# Editing an antibody against rubrerythrin

Our target is rubrerythrin from Candidatus Kryptonia: MSCEEKEIKNIMIEILRVAIEREKDSFDYYYSASLKACDPSIQKFLLELAEMEKEHRRLLEEKLQQLEAEISVLDGIRSSFEHYE

We start from this antibody Fv, with each chain numbered sequentially: VH: QVQLVQSGAEVKKPGSSVKVSCKASGGTLSNQAISWVRQAPGQGLEWMGGIVATGGTTNYAQKFQGRVTITADESTSTAYMELSSLRSEDTAVYYCARLTYRSYRSSGGGGLALDIWGQGTTVTVSS VL: QSALTQPASVSASPGQSITISCTGTSSELGASADVSWYQQHPGKAPKLLIFDVSNRASGVSHRFSGSKSGNTASLTISGLQAEDEADYYCSSWLRILTAVFGTGTKVTVL

Modelled complex:
Amino acid sequence: MSCEEKEIKNIMIEILRVAIEREKDSFDYYYSASLKACDPSIQKFLLELAEMEKEHRRLLEEKLQQLEAEISVLDGIRSSFEHYE
Amino acid sequence: QVQLVQSGAEVKKPGSSVKVSCKASGGTLSNQAISWVRQAPGQGLEWMGGIVATGGTTNYAQKFQGRVTITADESTSTAYMELSSLRSEDTAVYYCARLTYRSYRSSGGGGLALDIWGQGTTVTVSS
Amino acid sequence: QSALTQPASVSASPGQSITISCTGTSSELGASADVSWYQQHPGKAPKLLIFDVSNRASGVSHRFSGSKSGNTASLTISGLQAEDEADYYCSSWLRILTAVFGTGTKVTVL
């Protein structure tokens, strides 16, 4: 059971890493576009979109950090049992 | 290659205003963002505000809201910071710095940073 | 905005390694925090060392490295040299047009 749970968490970690990189790309796109916008309203809107992508990245990284911590706990439990030998 | 060259030192009386200029040399302010950061004698760096030059979007630190005005003139590649109602505690070195999103090679990732700094402008406020 | 907390000073002998901490709230230094580090020699403008937590700016020695764990960012200087004697500041971008700086750390090479 813990091996299957760890494997599922490892798959999710890889998905999150890819998703985080996609959020970074979206931020770069909107921020770069905002620098070129001469209309103040359009520039402000593009900056707001970039801020939204930064928030999406934050949520993904929080989940990633949570899963990485859970894996460390599982590894610690397994290591304790192995030391009993 | 790009340099930010600031205007010279100023001595001001309390209650007056100062306007510091920051000119991009070897480049342009078009499609650029500029921040203003100050440093009182013996103190740390303090962010004051910034501007995205082309569209003029600004934001100011709450401490300076109502006293600071940041502008940019793309035709002269010059940004300006004006601080009004000067007090003795406004004595500091004032820096302009270019805000950039520094990319690294994969997928366009990066981070915001102040990558080019002006030489600083000393403003002294005394009676 | 409150400043990020850094130690006032750190010192070590040439060749040693030092680590400068930078601590803030979760909104300042939490997940996806956009952290940069600056070096300032006396009488000079600051110089960018590190951006996006751990990426060295162009031309910056590999002796400088950055990291973050929880709400604490760290700058490590390995192989300390005399020219590393300077003030060091962390910074975080709360929003695209809103930054906060750390209180600054004076590094002394003994």
């Amino acid at each position: 059971m813990s091996c299957e749970e760890k494997e599922i968490k490892n798959i999710m970690i890889e998905i999150l890493r890819v998703a985080i990189e996609r959020e970074k790309d979206s931020f770069d796109y909107y921020y770069s576009a905002s620098l070129k916008a001469c209309d103040p309203s359009i520039q402000k809107f593009l900056l707001e979109l970039a801020e939204m992508e930064k928030e999406h990245r934050r949520l993904l990284e929080e989940k990633l950090q949570q899963l990485e911590a859970e894996i460390s706990v599982l590894d610690g439990i397994r290591s304790s049992f192995e030391h009993y030998e | 290659q790009v340099q930010l060259v600031q205007s010279g030192a100023e001595v001001k009386k309390p209650g007056s205003s100062v306007k510091v200029s920051c000119k991009a040399s070897g480049g342009t302010l078009s499609n650029q963002a500029i921040s203003w950061v100050r440093q009182a004698p013996g103190q740390g760096l303090e962010w004051m505000g910034g501007i995205v030059a082309t569209g003029g979007t600004t934001n100011y630190a709450q401490k300076f809201q109502g006293r600071v005005t940041i502008t940019a003139d793309e035709s002269t590649s010059t940004a300006y910071m004006e601080l009004s109602s000067l007090r003795s505690e406004d004595t500091a070195v004032y820096y302009c710095a270019r805000l950039t999103y520094r990319s690294y090679r994969s997928s366009g990732g990066g981070g915001l940073a102040l990558d080019i700094w002006g030489q600083g402008t000393t403003v002294t406020v005394s009676s | 905005q409150s400043a990020l907390t850094q130690p006032a000073s750190v010192s070590a002998s040439p060749g040693q390694s030092i680590t400068i901490s930078c601590t803030g709230t979760s909104s300042e230094l939490g997940a996806s925090a956009d952290v940069s580090w600056y070096q300032q020699h006396p009488g000079k403008a600051p110089k960018l060392l590190i951006f996006d937590v751990s990426n060295r700016a162009s031309g910056v020695s590999h002796r400088f490295s950055g990291s973050k764990s929880g709400n604490t960012a760290s700058l490590t200087i390995s192989g300390l040299q005399a020219e590393d004697e300077a003030d060091y500041y962390c910074s975080s971008w709360l929003r695209i047009l809103t930054a906060v700086f750390g209180t600054g750390t004076k590094v002394t090479v003994l």

Every structure and binding effect here is predicted by computation; none is measured.

## Heavy CDR3 and light CDR1

Let's begin with heavy R102I + G110S. Arg102 has no lasting contact with the target, and Gly110 only grazes target Arg57. For the binder carrying this pair, predicted association is favored over the starting design, so it becomes our incumbent, the design we build on.

Ile102 still makes no stable contact. Ser110, though, rests against target Lys24 and hydrogen-bonds through its backbone to target Arg57, while the backbone of heavy Gly108 bonds to that same lysine. Better anchoring of the loop may explain the gain, but we can't separate the edits.

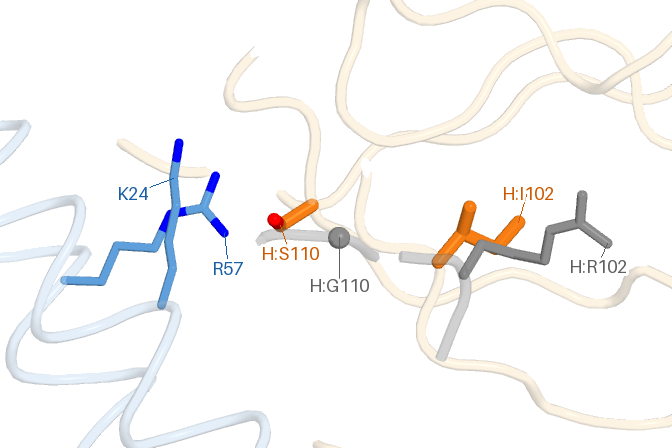
Heavy R102I + G110S with target Lys24 and Arg57, showing old side chains in gray, new ones in orange and target residues in blue. In every panel, a dashed line is a polar contact in that particular model; the text goes by what most predictions agree on, which may be fewer bonds.

Next is heavy S110R + light A31L. We've just met Ser110, between target Lys24 and Arg57; Ala31 lies against target Glu62. The prediction flags this pair as probably indistinguishable from the incumbent, which stays.

Arg110 forms salt bridges with target Glu21, Asp25 and Asp28, and Leu31 extends to target Gln65. But the heavy Gly108 hydrogen bond disappears, as does a salt bridge from light Asp34 to target Lys54. The gains and losses may cancel.

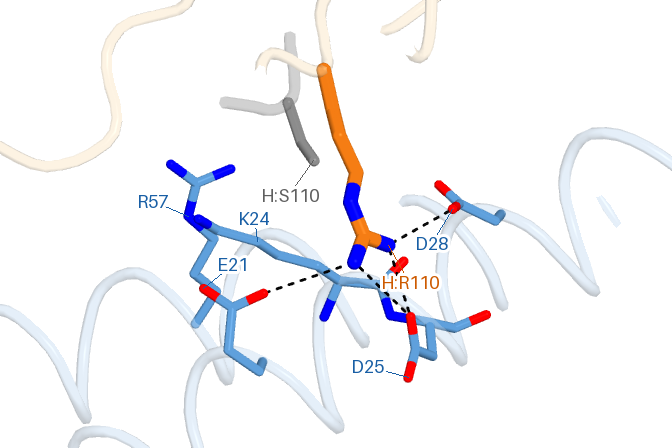
Heavy S110R with target Glu21, Lys24, Asp25, Asp28 and Arg57.

## The light chain along the charged helix

Now take light A31S + R95K. Ala31 touches target Glu62, and Arg95, in CDR3, forms a salt bridge with target Glu51. Honestly, this mutant looks like a wash in the prediction, and we keep neither edit.

Both new residues touch the same partners, but the bridge is gone, along with a hydrogen bond from light Ser32 to target Glu61. Neither interaction seems decisive.

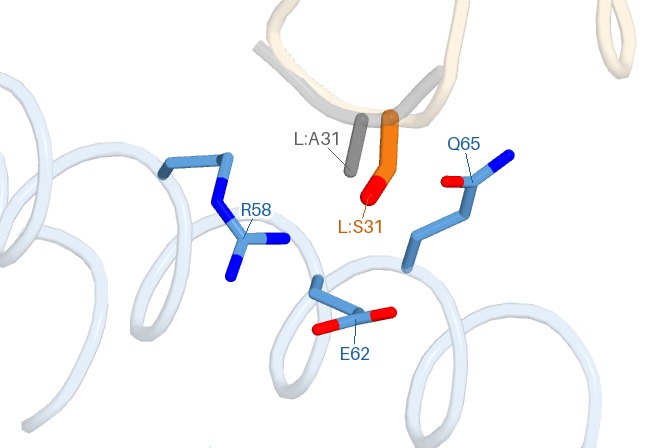
Light A31S with target Arg58, Glu62 and Gln65.

What about light D34S? Asp34, in CDR1, supplies that salt bridge to target Lys54. In silico, this variant's affinity falls far below the incumbent's, so Asp34 stays.

The complex can't be modelled with confidence, leaving no new contacts to inspect. Serine is shorter and uncharged, so a reasonable inference is that the lysine loses its counter-charge with nothing to compensate.

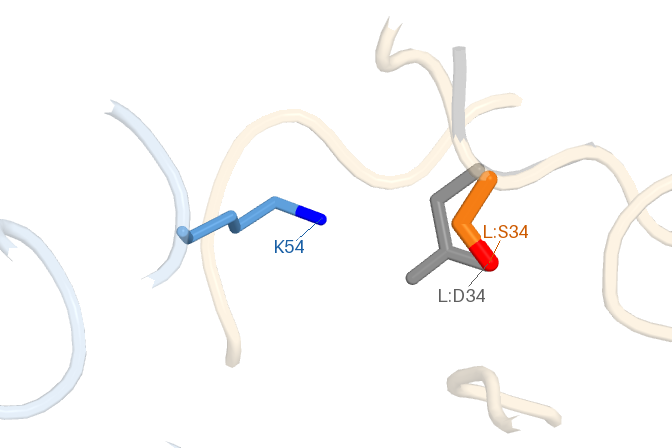
Light D34S, superimposed on the earlier design's pose, with target Lys54.

Here is light R95K alone, replacing the arginine that lies against target Glu51 and pairs with its charge. For this binder, computed association is on par with the incumbent, and we retain arginine.

Lys95 keeps the packing without the salt bridge. That suggests this particular charge pair contributes little.

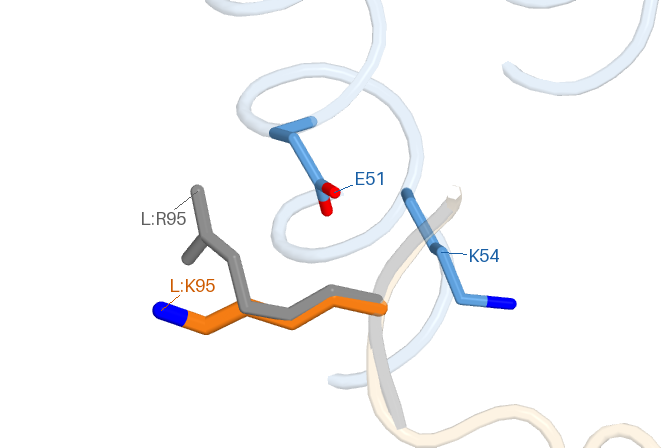
Light R95K with target Glu51 and Lys54.

Back in CDR1, we have light S32R. Ser32 sits against target Arg58 and Glu61, hydrogen-bonding to the glutamate. We can flag its predicted binding as probably no different from the incumbent's, so the edit is left behind.

Arg32 still touches target Arg58, bringing like charges together. Elsewhere, light Arg95 gains a salt bridge to target Glu48, which might offset the repulsion.

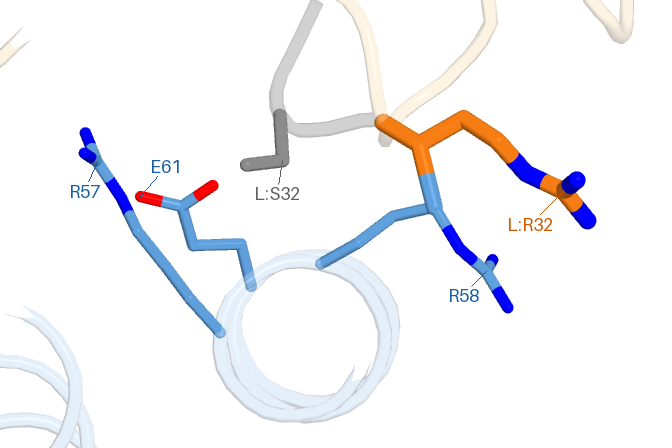
Light S32R with target Arg57, Arg58 and Glu61.

## Loops from both chains

Consider heavy L112F + light S32K. Leu112, in CDR3, just brushes target Lys54, while Ser32 meets target Arg58 and Glu61. Frankly, the modelled mutant looks like a step backward, and the incumbent holds.

Phe112 reaches target Phe27 and Tyr31, and Lys32 lies along target Arg57 and Glu61. However, heavy Tyr101 loses target Asp28, and heavy Gly108 and Ser110 let go of target Lys24. The larger ring may displace the loop, or lysine may suit its positive neighborhood poorly; we can't tell which.

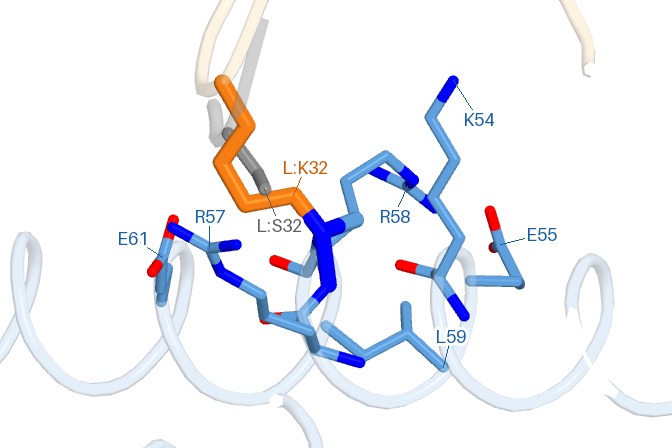
Light S32K with target Lys54, Arg57, Arg58 and Glu61 among the surrounding residues.

Now heavy N31R + light W93R. Asn31, in CDR1, leans on target Leu35 and Lys36; Trp93, in CDR3, hardly reaches target Lys54. In silico, affinity is level with the incumbent, and neither edit carries forward.

Each arginine roughly reproduces the old contacts, with small rearrangements in heavy CDR3. Neither finds an acidic partner, which may be why the added charge buys nothing.

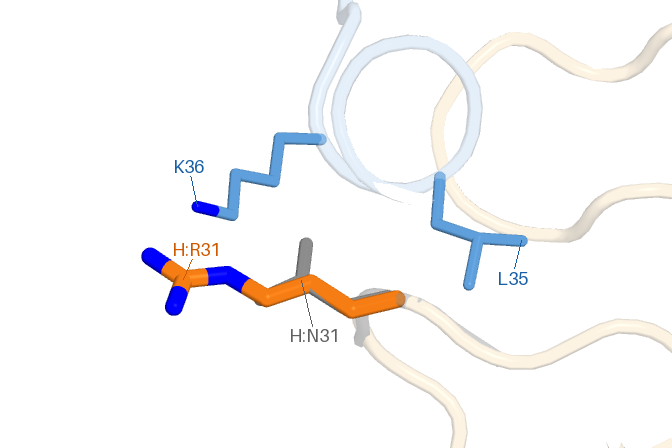
Heavy N31R with target Leu35 and Lys36.

## Light CDR3 and CDR1

Our next design is light L94I, at a leucine that only skims target Lys54. With this edit, predicted association matches the incumbent's, so leucine remains.

Isoleucine is just as marginally involved. Moving a side-chain branch at the edge of the interface probably changes little that the target can feel.

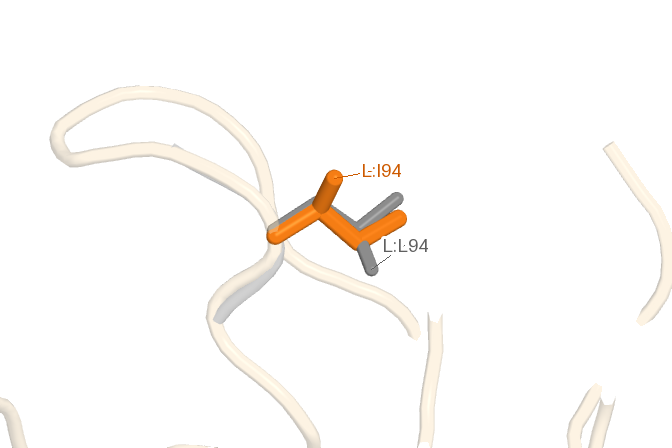
Light L94I, with no target residue near enough to draw.

Then comes light S32G, removing the side chain that touches target Arg58 and hydrogen-bonds to target Glu61. The prediction flags this one as probably tighter than the incumbent. It takes over, carrying heavy R102I + G110S with it.

Gly32 scarcely touches either partner, while the backbone of light Trp93 gains a hydrogen bond to target Lys54. That bond also appears with heavy S110R + light A31L, without a net benefit, so contacts don't fully explain the result. Perhaps glycine's small size and backbone freedom let the light loops settle more comfortably.

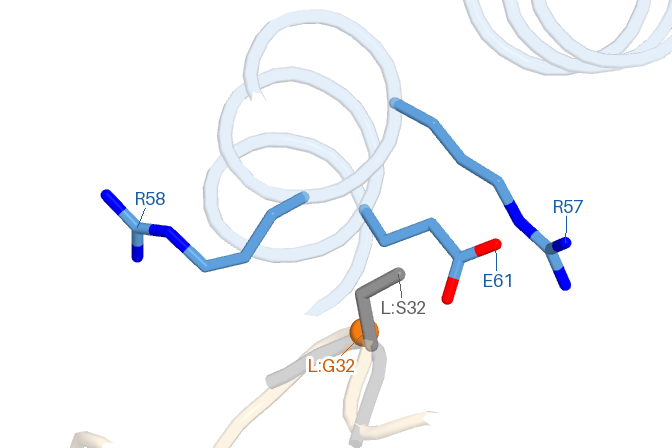
Light S32G with target Arg57, Arg58 and Glu61.

## Heavy CDR2 and the turn between helices

Let's turn to heavy G55S + L99H. The backbone of Gly55 hydrogen-bonds to the backbone of target Ala37 and to target Gln43. Leu99, in CDR3, grazes target Tyr31. Honestly, this mutant looks like a large step backward in the prediction, and we discard it.

Ser55 meets target Pro40 and makes its own hydrogen bond to target Gln43, but the original backbone bonds vanish, as do those from heavy Gly56 and Thr57 to that glutamine. His99 remains peripheral. Disruption of the CDR2 network is a plausible cause, although histidine could also disturb the antibody's own packing.

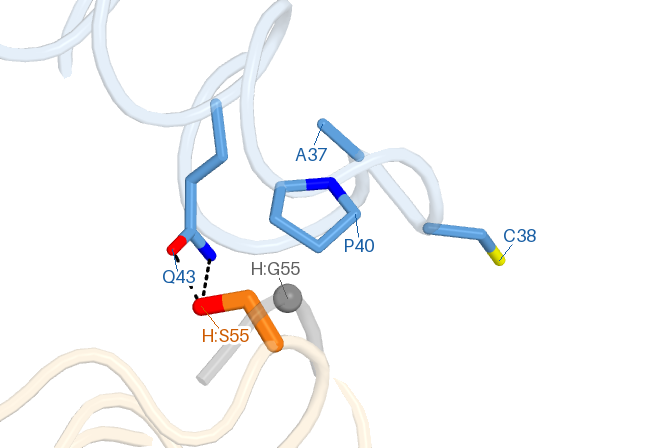
Heavy G55S with target Ala37, Cys38, Pro40 and Gln43.

Now try heavy G55A + light R95Y. Again, Gly55 bonds to target Ala37 and Gln43, and Arg95 pairs with target Glu51. In silico, affinity is comparable to that of the incumbent, which we keep.

Ala55 exchanges its backbone bonds for packing against target Cys38, Pro40 and Gln43. Tyr95 stays against target Glu51, while heavy Asn31 loses its contacts. So glycine itself seems dispensable here. Notice that the bonds from heavy Gly56 and Thr57 survive, which may distinguish this design from the previous one.

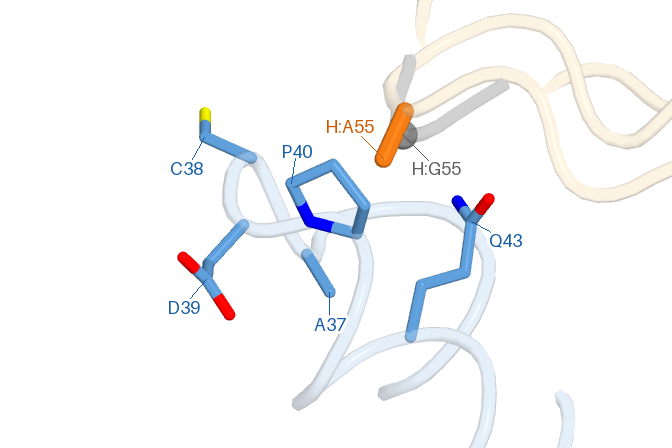
Heavy G55A with target Ala37, Cys38, Asp39, Pro40 and Gln43.

## The hydrophobic patch

Next we have heavy L112I + light I96V. Leu112 lightly brushes target Phe27 and Lys54. Ile96 nestles among target Phe27, Tyr31, Leu47, Ala50 and Glu51. For the binder carrying both edits, predicted association is disfavored relative to the incumbent, so neither is kept.

Ile112 now rests on target Phe27, but the shorter Val96 no longer reaches target Leu47. Heavy Ser110 loses its contacts, and the light Asp34 salt bridge breaks. Poorer filling of the patch or a shifted heavy loop could each be responsible.

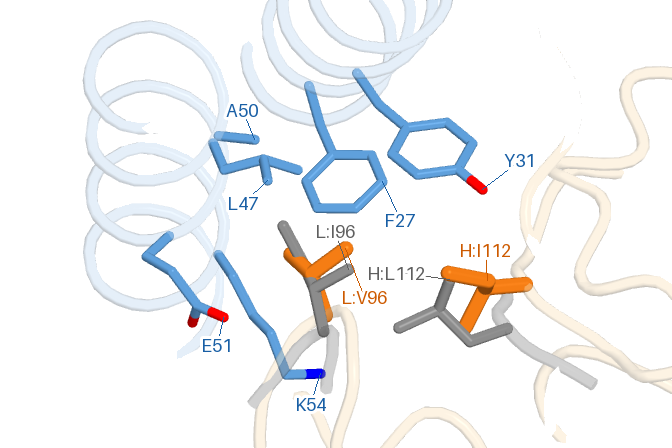
Heavy L112I + light I96V with target Phe27, Tyr31, Leu47, Ala50, Glu51 and Lys54.

## Light CDR2 and heavy CDR1

Light N55Q lengthens a CDR2 residue that has no persistent target contact. We flag it as probably indistinguishable from the incumbent in predicted binding, and asparagine stays.

Gln55 finds no steady partner either, so the extra length presumably goes unused.

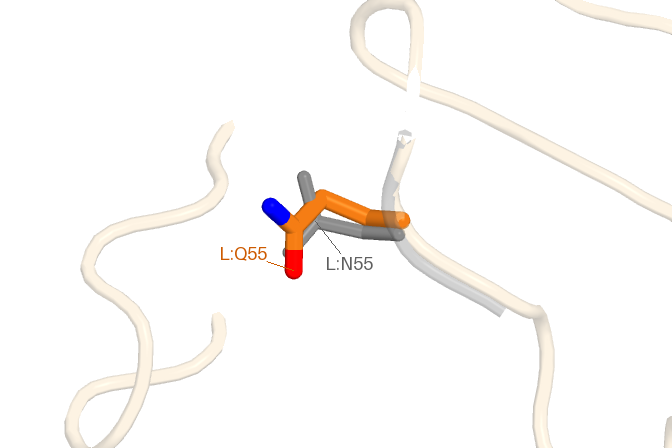
Light N55Q, with no target residue close enough to show.

Heavy Q32R changes a CDR1 glutamine that just skims target Leu35. Frankly, the modelled mutant looks like a wash, and the incumbent stands.

Arg32 makes the same glancing contact. A leucine offers its charge nothing to pair with, which probably explains the indifference.

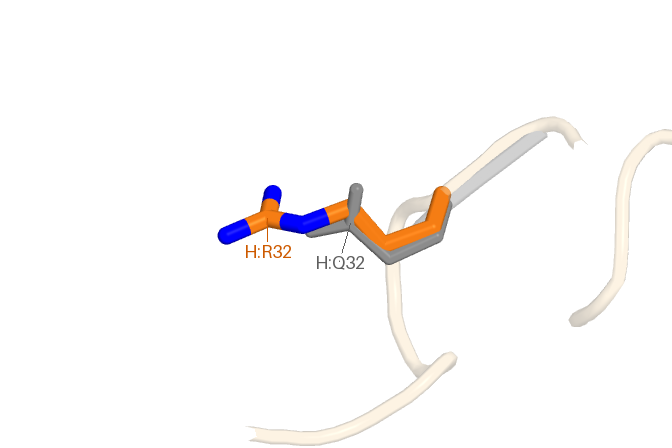
Heavy Q32R, with no target residue within drawing range.

## What this target wants

The best design overall carries heavy R102I + G110S and light S32G. It is predicted to bind better than the start, with moderate confidence in the modelled interface.

Here is its sequence: VH: QVQLVQSGAEVKKPGSSVKVSCKASGGTLSNQAISWVRQAPGQGLEWMGGIVATGGTTNYAQKFQGRVTITADESTSTAYMELSSLRSEDTAVYYCARLTYISYRSSGGSGLALDIWGQGTTVTVSS VL: QSALTQPASVSASPGQSITISCTGTSSELGAGADVSWYQQHPGKAPKLLIFDVSNRASGVSHRFSGSKSGNTASLTISGLQAEDEADYYCSSWLRILTAVFGTGTKVTVL

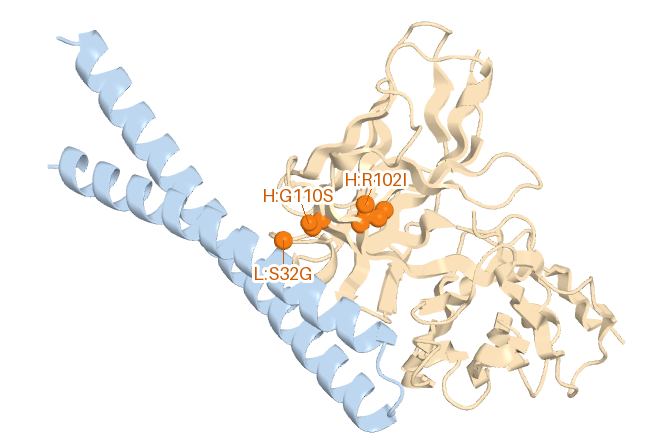
The final complex, with the target in pale blue, the binder in pale orange and side chains that differ from the start as orange spheres.

So what do the predictions favor? First, keep hydrophobic cover over target Phe27, Tyr31 and Leu47, supplied by aromatic heavy Tyr101 and branched light Ile96. Second, preserve the heavy CDR2 hydrogen bonds around target Gln43, especially from Gly56 and Thr57, with glycine or alanine at heavy position 55. Third, keep an acid at light position 34, facing target Lys54. Light Asp52 and heavy Arg105 also pair with target Arg57 and Asp25, respectively, though no edit tests them.

The predictions also favor glycine at light position 32, and serine at heavy 110 together with isoleucine at heavy 102. Light position 95 is more permissive.

They argue against removing the light Asp34 charge and against heavy G55S + L99H. They also counsel caution in replacing heavy Leu112 or shortening light Ile96, though that evidence comes from paired edits. And don't expect tighter binding just from adding arginines: even when they make new salt bridges, no design that adds one is predicted to come out ahead.